# Shaping a minibinder against the UPF0102 protein CG405_02295

The target, CG405_02295 from Bifidobacteriaceae: MTYKQNEYYTDDVGLKEEILNRIAEIEVELCDFSIPNKTIGNLGEEYASLKLILKNWILLDRNWHSRFGELDVVMMDPFGRIVFIEVKTRRSVRFGTPLEAVTNEKCLKTHKAGFKWLDEHNFFKHRKIRFDVVSILISKDKNIQLRHILGAF

The starting 65-residue minibinder: MSKLFRFRAAFRASKRSKKDKKAFRKAIARYKDGDISEKGAEEAFFEFLKALFASSDDDFDLEDQ

Predicted structure:
Amino acid sequence: MTYKQNEYYTDDVGLKEEILNRIAEIEVELCDFSIPNKTIGNLGEEYASLKLILKNWILLDRNWHSRFGELDVVMMDPFGRIVFIEVKTRRSVRFGTPLEAVTNEKCLKTHKAGFKWLDEHNFFKHRKIRFDVVSILISKDKNIQLRHILGAF
Amino acid sequence: MSKLFRFRAAFRASKRSKKDKKAFRKAIARYKDGDISEKGAEEAFFEFLKALFASSDDDFDLEDQ
């Protein structure tokens, strides 16, 4: 077996290129201020997910709904933790508003949703969990700032 | 993003042995070809993640605690 032959790396090699190309497409769209806020939120969630996939995180679920609350992104990090990620995408330069804190009410709803998700995915129940925020701020000069705040709530 | 993309990304991220990845790779290929359902592919995905978790526990005490 020749360890250095790359001609049979079909999906692995092509996949990184697909991720980078999709990230570039999303960055163009995020910087196009004619795009509605609802679309920006969805793009932000995909953007955050792809950036973490490049860091070998595994996407478990997105936009998961329960009667207690919603989960934007559910991932496993490289250490096997289950991480529930709230993604906040803002064109904050236009509003001048800093990233708002997660309210106590939102925190409780997201925690309830996270534990309900674990109930429905039982074989993850022994994994450590964490609740993170990813903040994506987009300026008019087409600068995109992503901040990943671990254990934010 | 598509479920096929998510399965491929999870496969890429894993540093598991060839044996642990064999069933999942097969399921991805069959799903891509339309030979198994989306539900069947998702079951293979979660079985792969279950094996990933179990394998990471095998060498937990190698450092002599």
């Amino acid at each position: 077996m020749t360890y250095k032959q790359n001609e049979y790396y079909t999906d692995d090699v092509g996949l990184k290129e697909e991720i980078l190309n999709r990230i570039a497409e999303i960055e163009v769209e995020l910087c196009d201020f004619s795009i509605p806020n609802k679309t920006i939120g969805n793009l932000g969630e995909e953007y955050a997910s792809l950036k973490l996939i490049l860091k070998n995180w595994i996407l478990l679920d997105r936009n998961w709904h329960s009667r207690f609350g919603e989960l934007d992104v559910v991932m496993m990090d490289p250490f096997g933790r289950i991480v529930f990620i709230e993604v906040k995408t803002r064109r904050s330069v236009r509003f001048g508003t800093p990233l708002e804190a997660v309210t106590n009410e939102k925190c409780l709803k997201t925690h309830k949703a996270g534990f309900k998700w674990l109930d429905e995915h039982n074989f993850f129940k022994h994994r450590k969990i964490r609740f993170d925020v990813v903040s994506i701020l987009i300026s008019k000069d087409k600068n995109i700032q992503l901040r990943h705040i671990l254990g934010a709530f | 993003m598509s479920k096929l993309f998510r399965f491929r990304a999870a496969f890429r991220a894993s540093k598991r042995s060839k044996k642990d990845k064999k069933a999942f790779r097969k399921a991805i290929a069959r799903y891509k070809d339309g030979d198994i359902s989306e539900k069947g592919a998702e079951e293979a995905f979660f079985e792969f993640l279950k094996a990933l978790f179990a394998s990471s526990d095998d060498d937990f005490d190698l450092e002599d605690q």

The site is largely hydrophobic. The binder's first helix lies against target L15, I19, L50, I53 and the strand residues I58 and L59, with a salt bridge to E18. Its third helix covers target I58, L60, H121, F123 and F124.

All structures and binding outcomes here come from computation, not from measurement. Each round changes the reference, meaning the best design so far, and is compared with it.

## Round 1: L49M/D61L

What do a methionine in helix 3 and a leucine in the tail do?

Prediction: L49M/D61L is computed to be strongly favorable and becomes the reference. Binder M49 keeps leucine's contacts with target I58 and F124 and adds L60, perhaps because its flexible chain fits further into this hydrophobic patch. Binder position 61 has no steady partner before or after. The pose also shifts, so neither change can take sole credit.

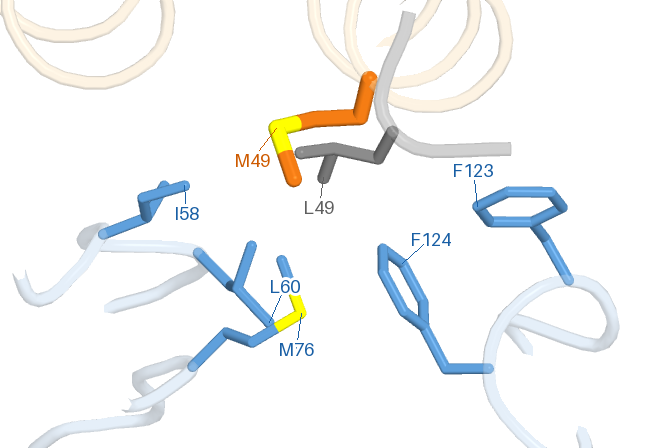
L49M near target I58, L60 and F124, with the old side chain gray, the new one orange and the target's residues blue. Here and below, any dashes link polar atoms that lie close in one sampled model; the text counts only contacts that most of the models share.

## Round 2: F46W/L52V

How does helix 3 respond to a larger ring and a shorter branched residue?

Prediction: F46W/L52V is predicted to improve binding greatly, and both changes carry forward. Binder W46 still meets target L60, W117 and H121, and trades F124 for F123. Its broad indole plausibly suits this aromatic cluster. Neither residue at binder position 52 makes steady contact, though an indirect contribution remains possible.

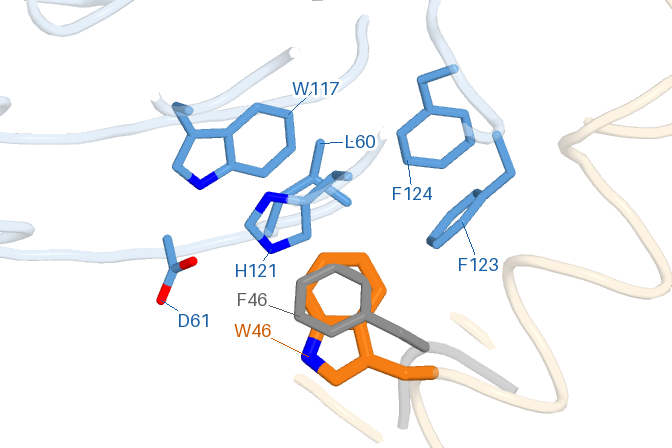
F46W among target L60, W117, H121, F123 and F124.

## Round 3: F5W/R8H

What happens with tryptophan and histidine in helix 1?

Prediction: F5W/R8H is predicted to be very harmful. Binder W5 keeps target I19, R22 and L50 but loses L15 and E18. Binder H8, shorter than arginine and mostly neutral, gives up the salt bridge to target E18 and the hydrogen bond to the D11 backbone. Either change could explain the loss and the shifted pose.

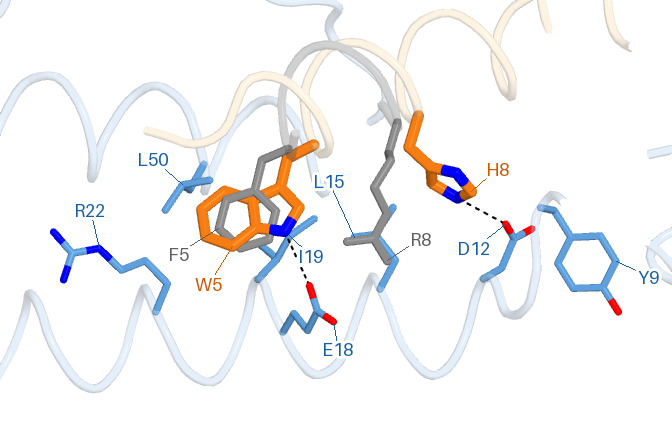
F5W/R8H near target D12, L15, E18, I19 and L50.

## Round 4: F5N/F60L

Can asparagine and leucine replace two phenylalanines?

Prediction: For F5N/F60L the predicted effect is strongly negative, and no reliable binding pose emerges. In the reference, binder F5 nestles among target L15, I19 and L50, hydrophobic neighbors that a small polar amide probably serves poorly. Binder F60, in the tail, only grazes target P78, but its replacement may also matter.

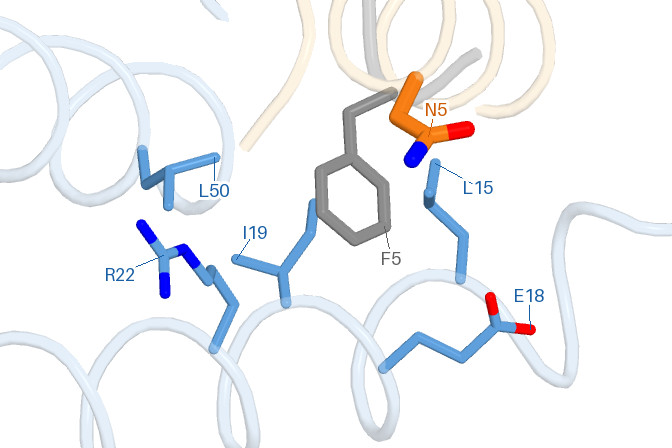
F5N, laid onto the reference pose, with target L15, I19 and L50.

## Round 5: F5D/K50V

What comes of adding an acid to helix 1 and removing a lysine from helix 3?

Prediction: F5D/K50V is computed to be highly unfavorable, leaving the binder's placement uncertain. Aspartate would bring a negative charge to the target's L15, I19 and L50 patch, close to the acidic E18. Valine also lacks the long chain that binder K50 rests on target F123. Both are plausible costs.

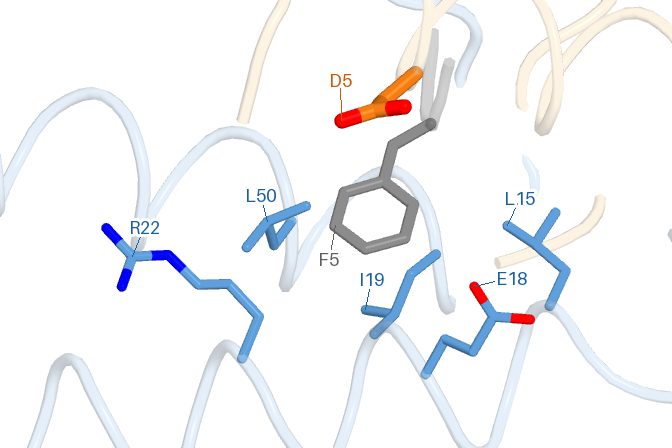
F5D, laid onto the reference pose, beside target L15, E18, I19 and L50.

## Round 6: R6L/M49L

How does leucine fare at binder positions 6 and 49?

Prediction: R6L/M49L is predicted to impair binding severely, with no dependable pose. Binder R6 hydrogen-bonds to the backbone of target L59 and L60, which a leucine side chain cannot do. M49L also undoes a round 1 change beside target I58 and F124, so the cause may be shared.

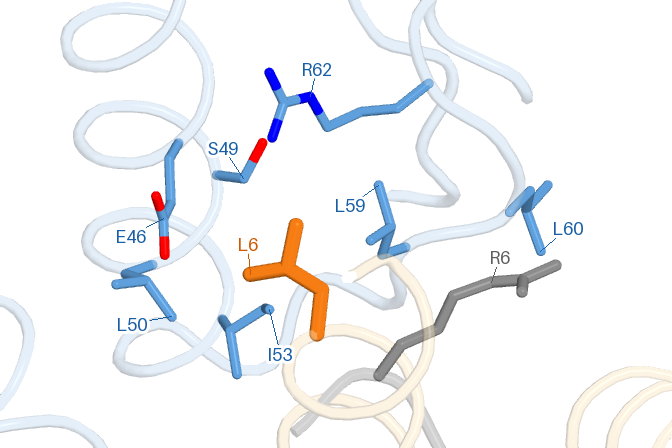
R6L near target I53, L59 and L60.

## Round 7: M1S/K18E

What follows from a small first residue and a charge reversal in helix 2?

Prediction: M1S/K18E is predicted to be harmless but no better, so the reference stays. Serine loses the contacts binder M1 makes with target E46, S49, L50 and L59, while binder E18 picks up target Y8 where lysine had no steady partner. Methionine's packing may be dispensable, or gains elsewhere may offset its loss.

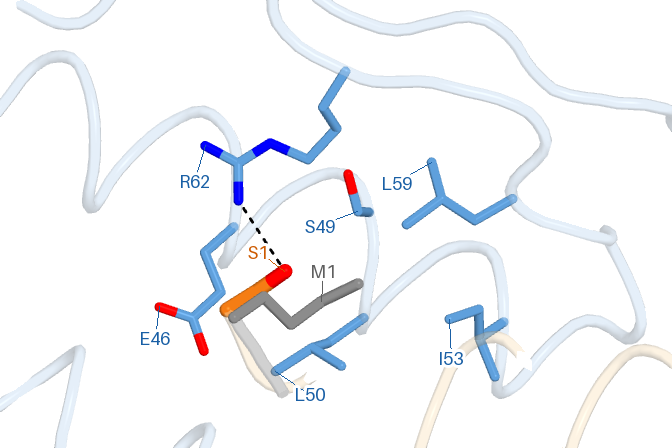
M1S near target E46, S49, L50 and L59.

## Round 8: R6Y/L62M

What about tyrosine in helix 1 and methionine in the tail?

Prediction: R6Y/L62M is computed to be strongly unfavorable. Binder Y6 lies against target I53 and L59 but loses arginine's hydrogen bonds to the strand backbone, and the pose moves. Binder M62 goes from leucine's glancing contact with target N56 to packing on F79. Added packing apparently fails to replace the hydrogen bonds.

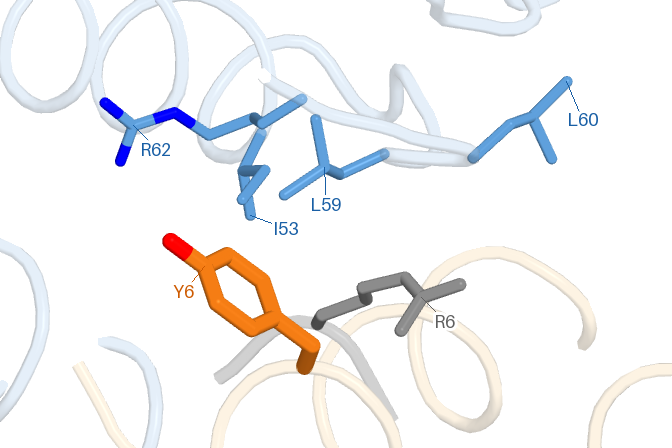
R6Y beside target I53, L59 and L60.

## Round 9: R8K/A10G

Can lysine and glycine stand in for arginine and alanine?

Prediction: The predicted effect of R8K/A10G is large and negative. Binder K8 keeps the salt bridge to target E18 and the contact with L15, but loses the hydrogen bond to the D11 backbone, and the pose shifts. Binder position 10 only brushes target I58 either way, yet glycine tends to destabilize helices. Preserving charge is not enough for this pair.

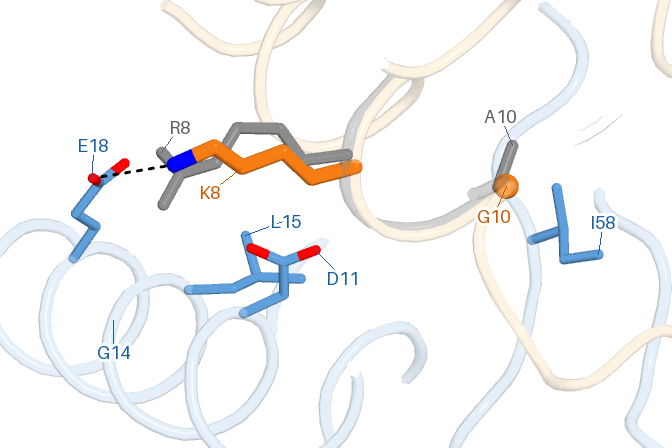
R8K/A10G with target D11, L15, E18 and I58.

## Round 10: M1L/F60E

What do leucine at the N-terminus and glutamate in the tail bring?

Prediction: M1L/F60E is predicted to be harmful. Binder L1 keeps target E46, L50 and L59, dropping S49, while binder E60 loses phenylalanine's light touch on target P78. Nearby, binder F53 loses its backbone hydrogen bond to target R127. Since serine was tolerated at position 1, F60E is the likelier cause, although it is not tested alone.

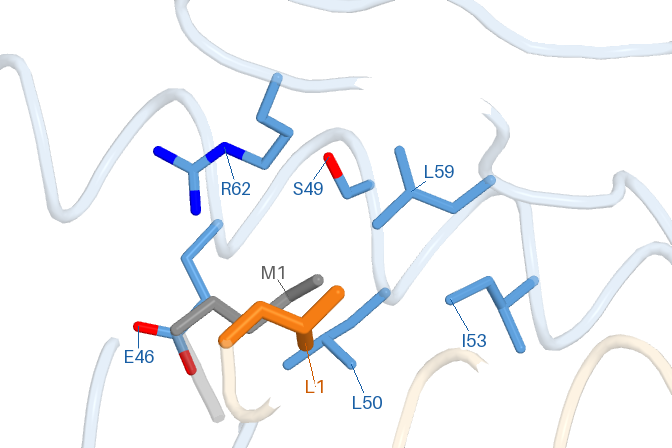
M1L near target E46, S49, L50 and L59.

## Round 11: M1L/W46I

How does that leucine do alongside isoleucine in helix 3?

Prediction: M1L/W46I is predicted to impair binding sharply. Binder I46 holds none of tryptophan's contacts with target L60, W117, H121 and F123. The pose shifts, and binder L1 retains only target E46 and L50. With M1L common to both rounds, the steeper drop here suggests that the aromatic cluster needs a large ring.

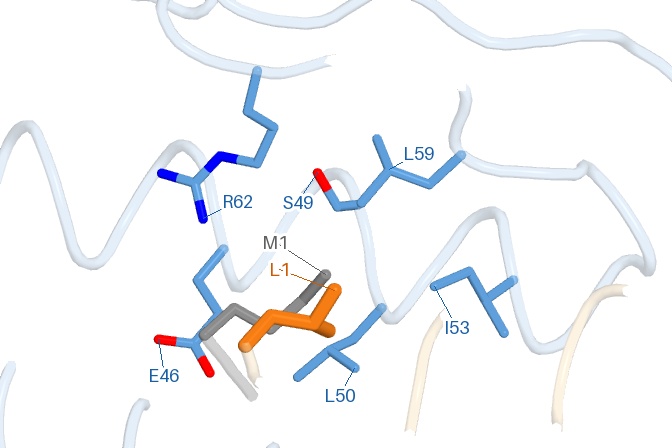
M1L, from the M1L/W46I variant, beside target E46 and L50.

## Round 12: A9R/F60A

What if helix 1 gains bulk while the tail loses some?

Prediction: A9R/F60A is computed to be very unfavorable, and its pose cannot be assigned with confidence. Binder A9 sits directly against target I53, where a long, charged arginine may not fit. Alanine also removes the binder's F60 ring from beside target P78, which could contribute.

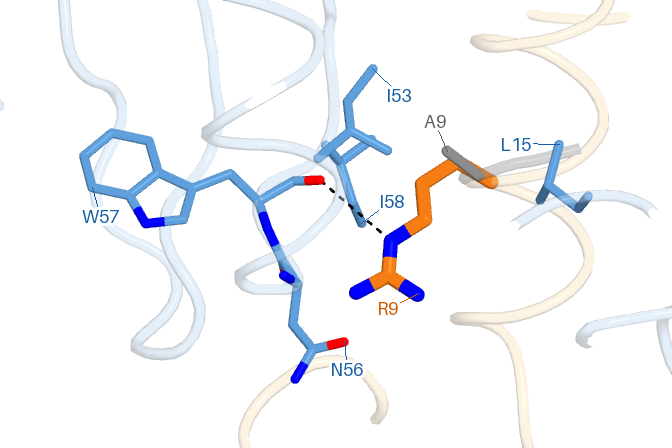
A9R, with target L15, I53, N56 and I58.

## Round 13: R6Q/F53A

What is the effect of glutamine in helix 1 and alanine in helix 3?

Prediction: R6Q/F53A is predicted to be helpful and becomes the reference. Binder Q6 keeps the hydrogen bonds to the target L59 and L60 backbone, suggesting that this position needs those bonds more than a charge. Binder A53 meets target F123 and F124 in place of I58 and M76, and its backbone still bonds to R127. The smaller residue may let helix 3 settle better, but the changes are not separated.

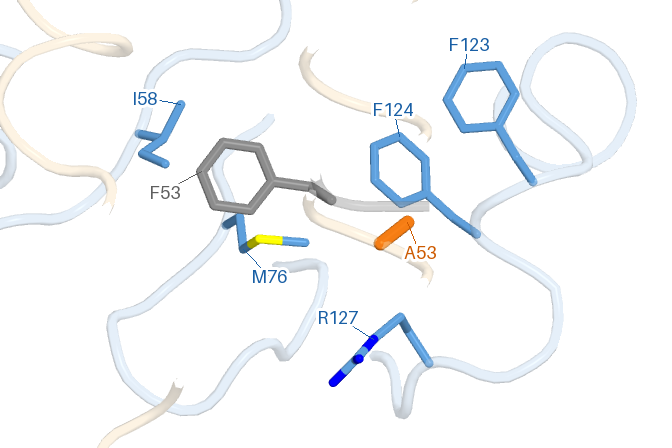
F53A among target I58, M76, F123, F124 and R127.

## Round 14: F5L/A10T

How do leucine and threonine behave in helix 1?

Prediction: F5L/A10T is computed to be neutral and is not kept. Binder L5 holds target I19 but lets go of L15 and L50, while binder T10 packs more fully on target I58 than alanine did. These effects may cancel. Position 5 appears able to accept a nonaromatic hydrophobic residue, at least in this pairing.

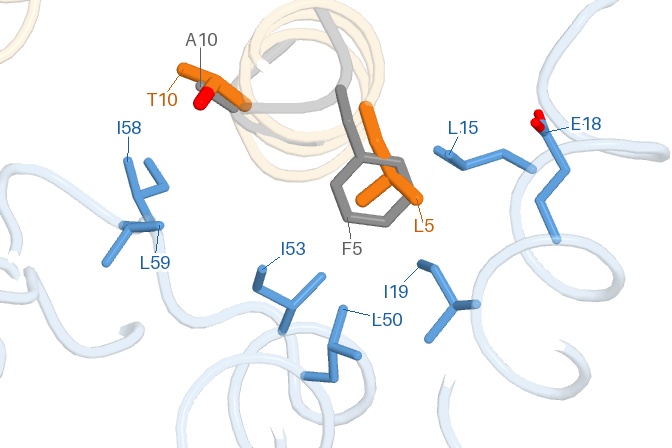
F5L/A10T with target L15, I19, L50 and I58.

## Round 15: D57P/L62A

What do proline and alanine do in the tail?

Prediction: D57P/L62A leaves predicted binding about the same, and the reference stands. Binder D57 and L62 only skim target R127 and F79, respectively, and their replacements make no steady contact. These side chains seem to contribute little.

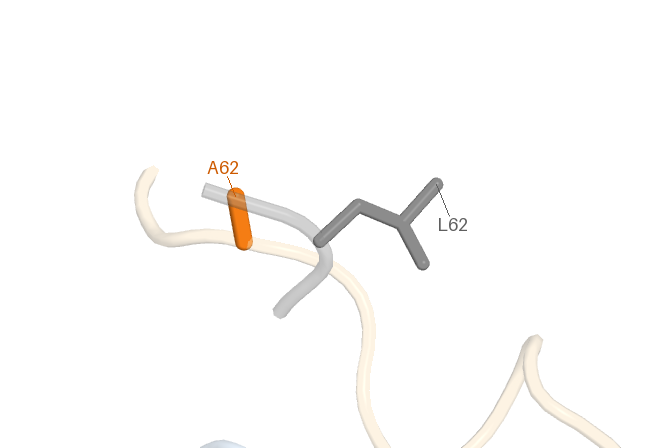
L62A, with the old binder laid onto the new pose and no target residue close enough to draw.

## Round 16: K32A/D64P

What happens when helix 2 and the tail each lose a charge?

Prediction: K32A/D64P is predicted to be harmless, with no gain to carry forward. Binder A32 meets target Y9, whereas lysine grazed target T10. Binder P64 rests on target F79 just as aspartate did. Neither charge looks essential.

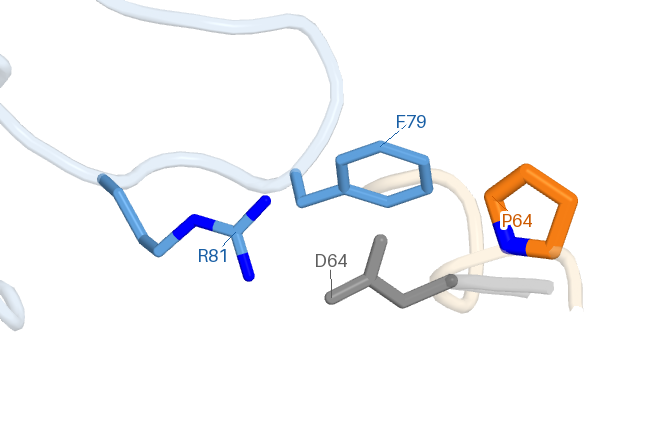
D64P beside target F79 and R81.

## Round 17: F11L/E63P

How does the binder take a leucine in helix 1 and a proline near its end?

Prediction: For F11L/E63P the predicted effect is negligible, so the reference holds. Binder F11 and E63 lose marginal contacts with target D12 and F79, respectively. A salt bridge appears between binder R12 and target D12, without an overall benefit.

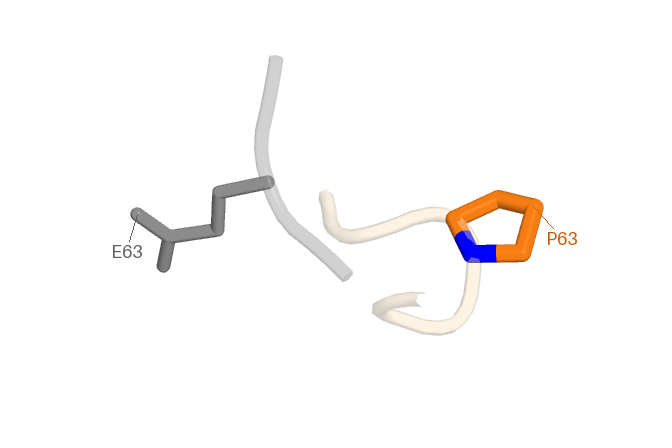
E63P, with the old binder laid onto the new pose and no target residue near enough to show.

## Round 18: M1R/R8E

What does adding a positive charge at position 1 and reversing one at position 8 do?

Prediction: M1R/R8E is predicted to be very harmful, yielding no trustworthy pose. Glutamate would turn binder R8's salt bridge with target E18 into repulsion. Arginine at position 1 would also put a charge where methionine meets target L50, I53 and L59. Either could unsettle helix 1.

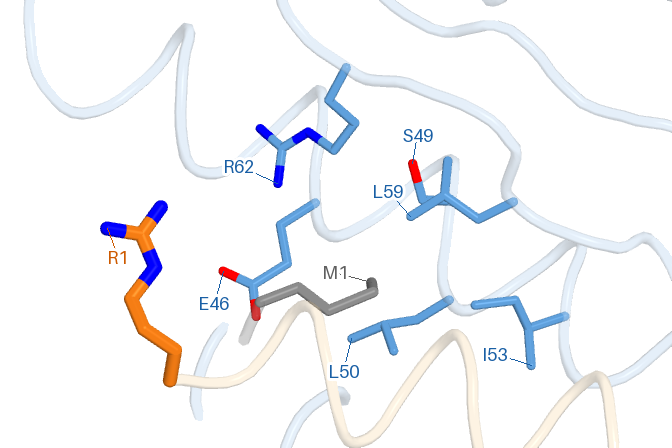
M1R, laid onto the reference pose, near target L50, I53 and L59.

## What this target wants from a binder

The best design overall comes from round 13: MSKLFQFRAAFRASKRSKKDKKAFRKAIARYKDGDISEKGAEEAFWEFMKAVAASSDDDFLLEDQ

It carries R6Q/F46W/L49M/L52V/F53A/D61L, has a confidently modelled interface, and is predicted to bind far better than the start.

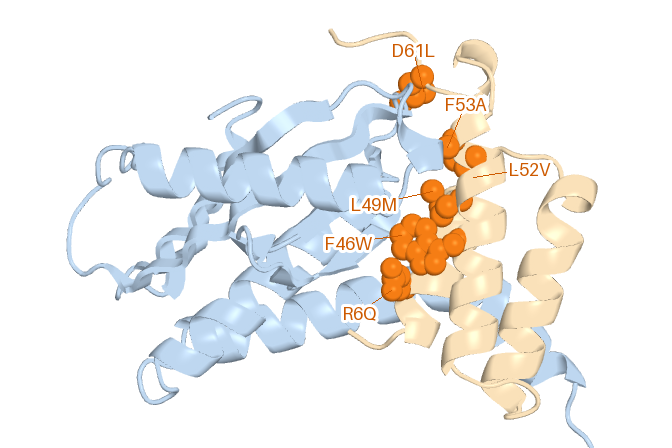
The final complex, with the target pale blue, the binder pale orange and side chains that differ from the start as orange spheres.

Because changes come in pairs, preferences at single positions are inferences. In binder helix 1, the predictions favor a hydrophobic residue such as F5 against target L15, I19 and L50, and a hydrogen-bond donor such as Q6 reaching the target L59 and L60 backbone. They also favor R8, which combines a salt bridge to target E18 with a hydrogen bond to target backbone, and a small A9 against target I53.

In helix 3, they favor a large aromatic, W46, against target L60, H121, F123 and F124, a flexible hydrophobic M49 over target I58, L60 and M76, and a small A53. In the tail, binder F60 ends up against target M76, F79, G80 and R127, and L61 against P78 and F79. Binder positions 11, 32, 57 and 62 to 64 look more permissive.

The predictions argue against polar residues or tryptophan at binder position 5, leucine or tyrosine at 6, bulk at 9 and glycine at 10. They also discourage replacing R8 or F60, or removing the ring at 46.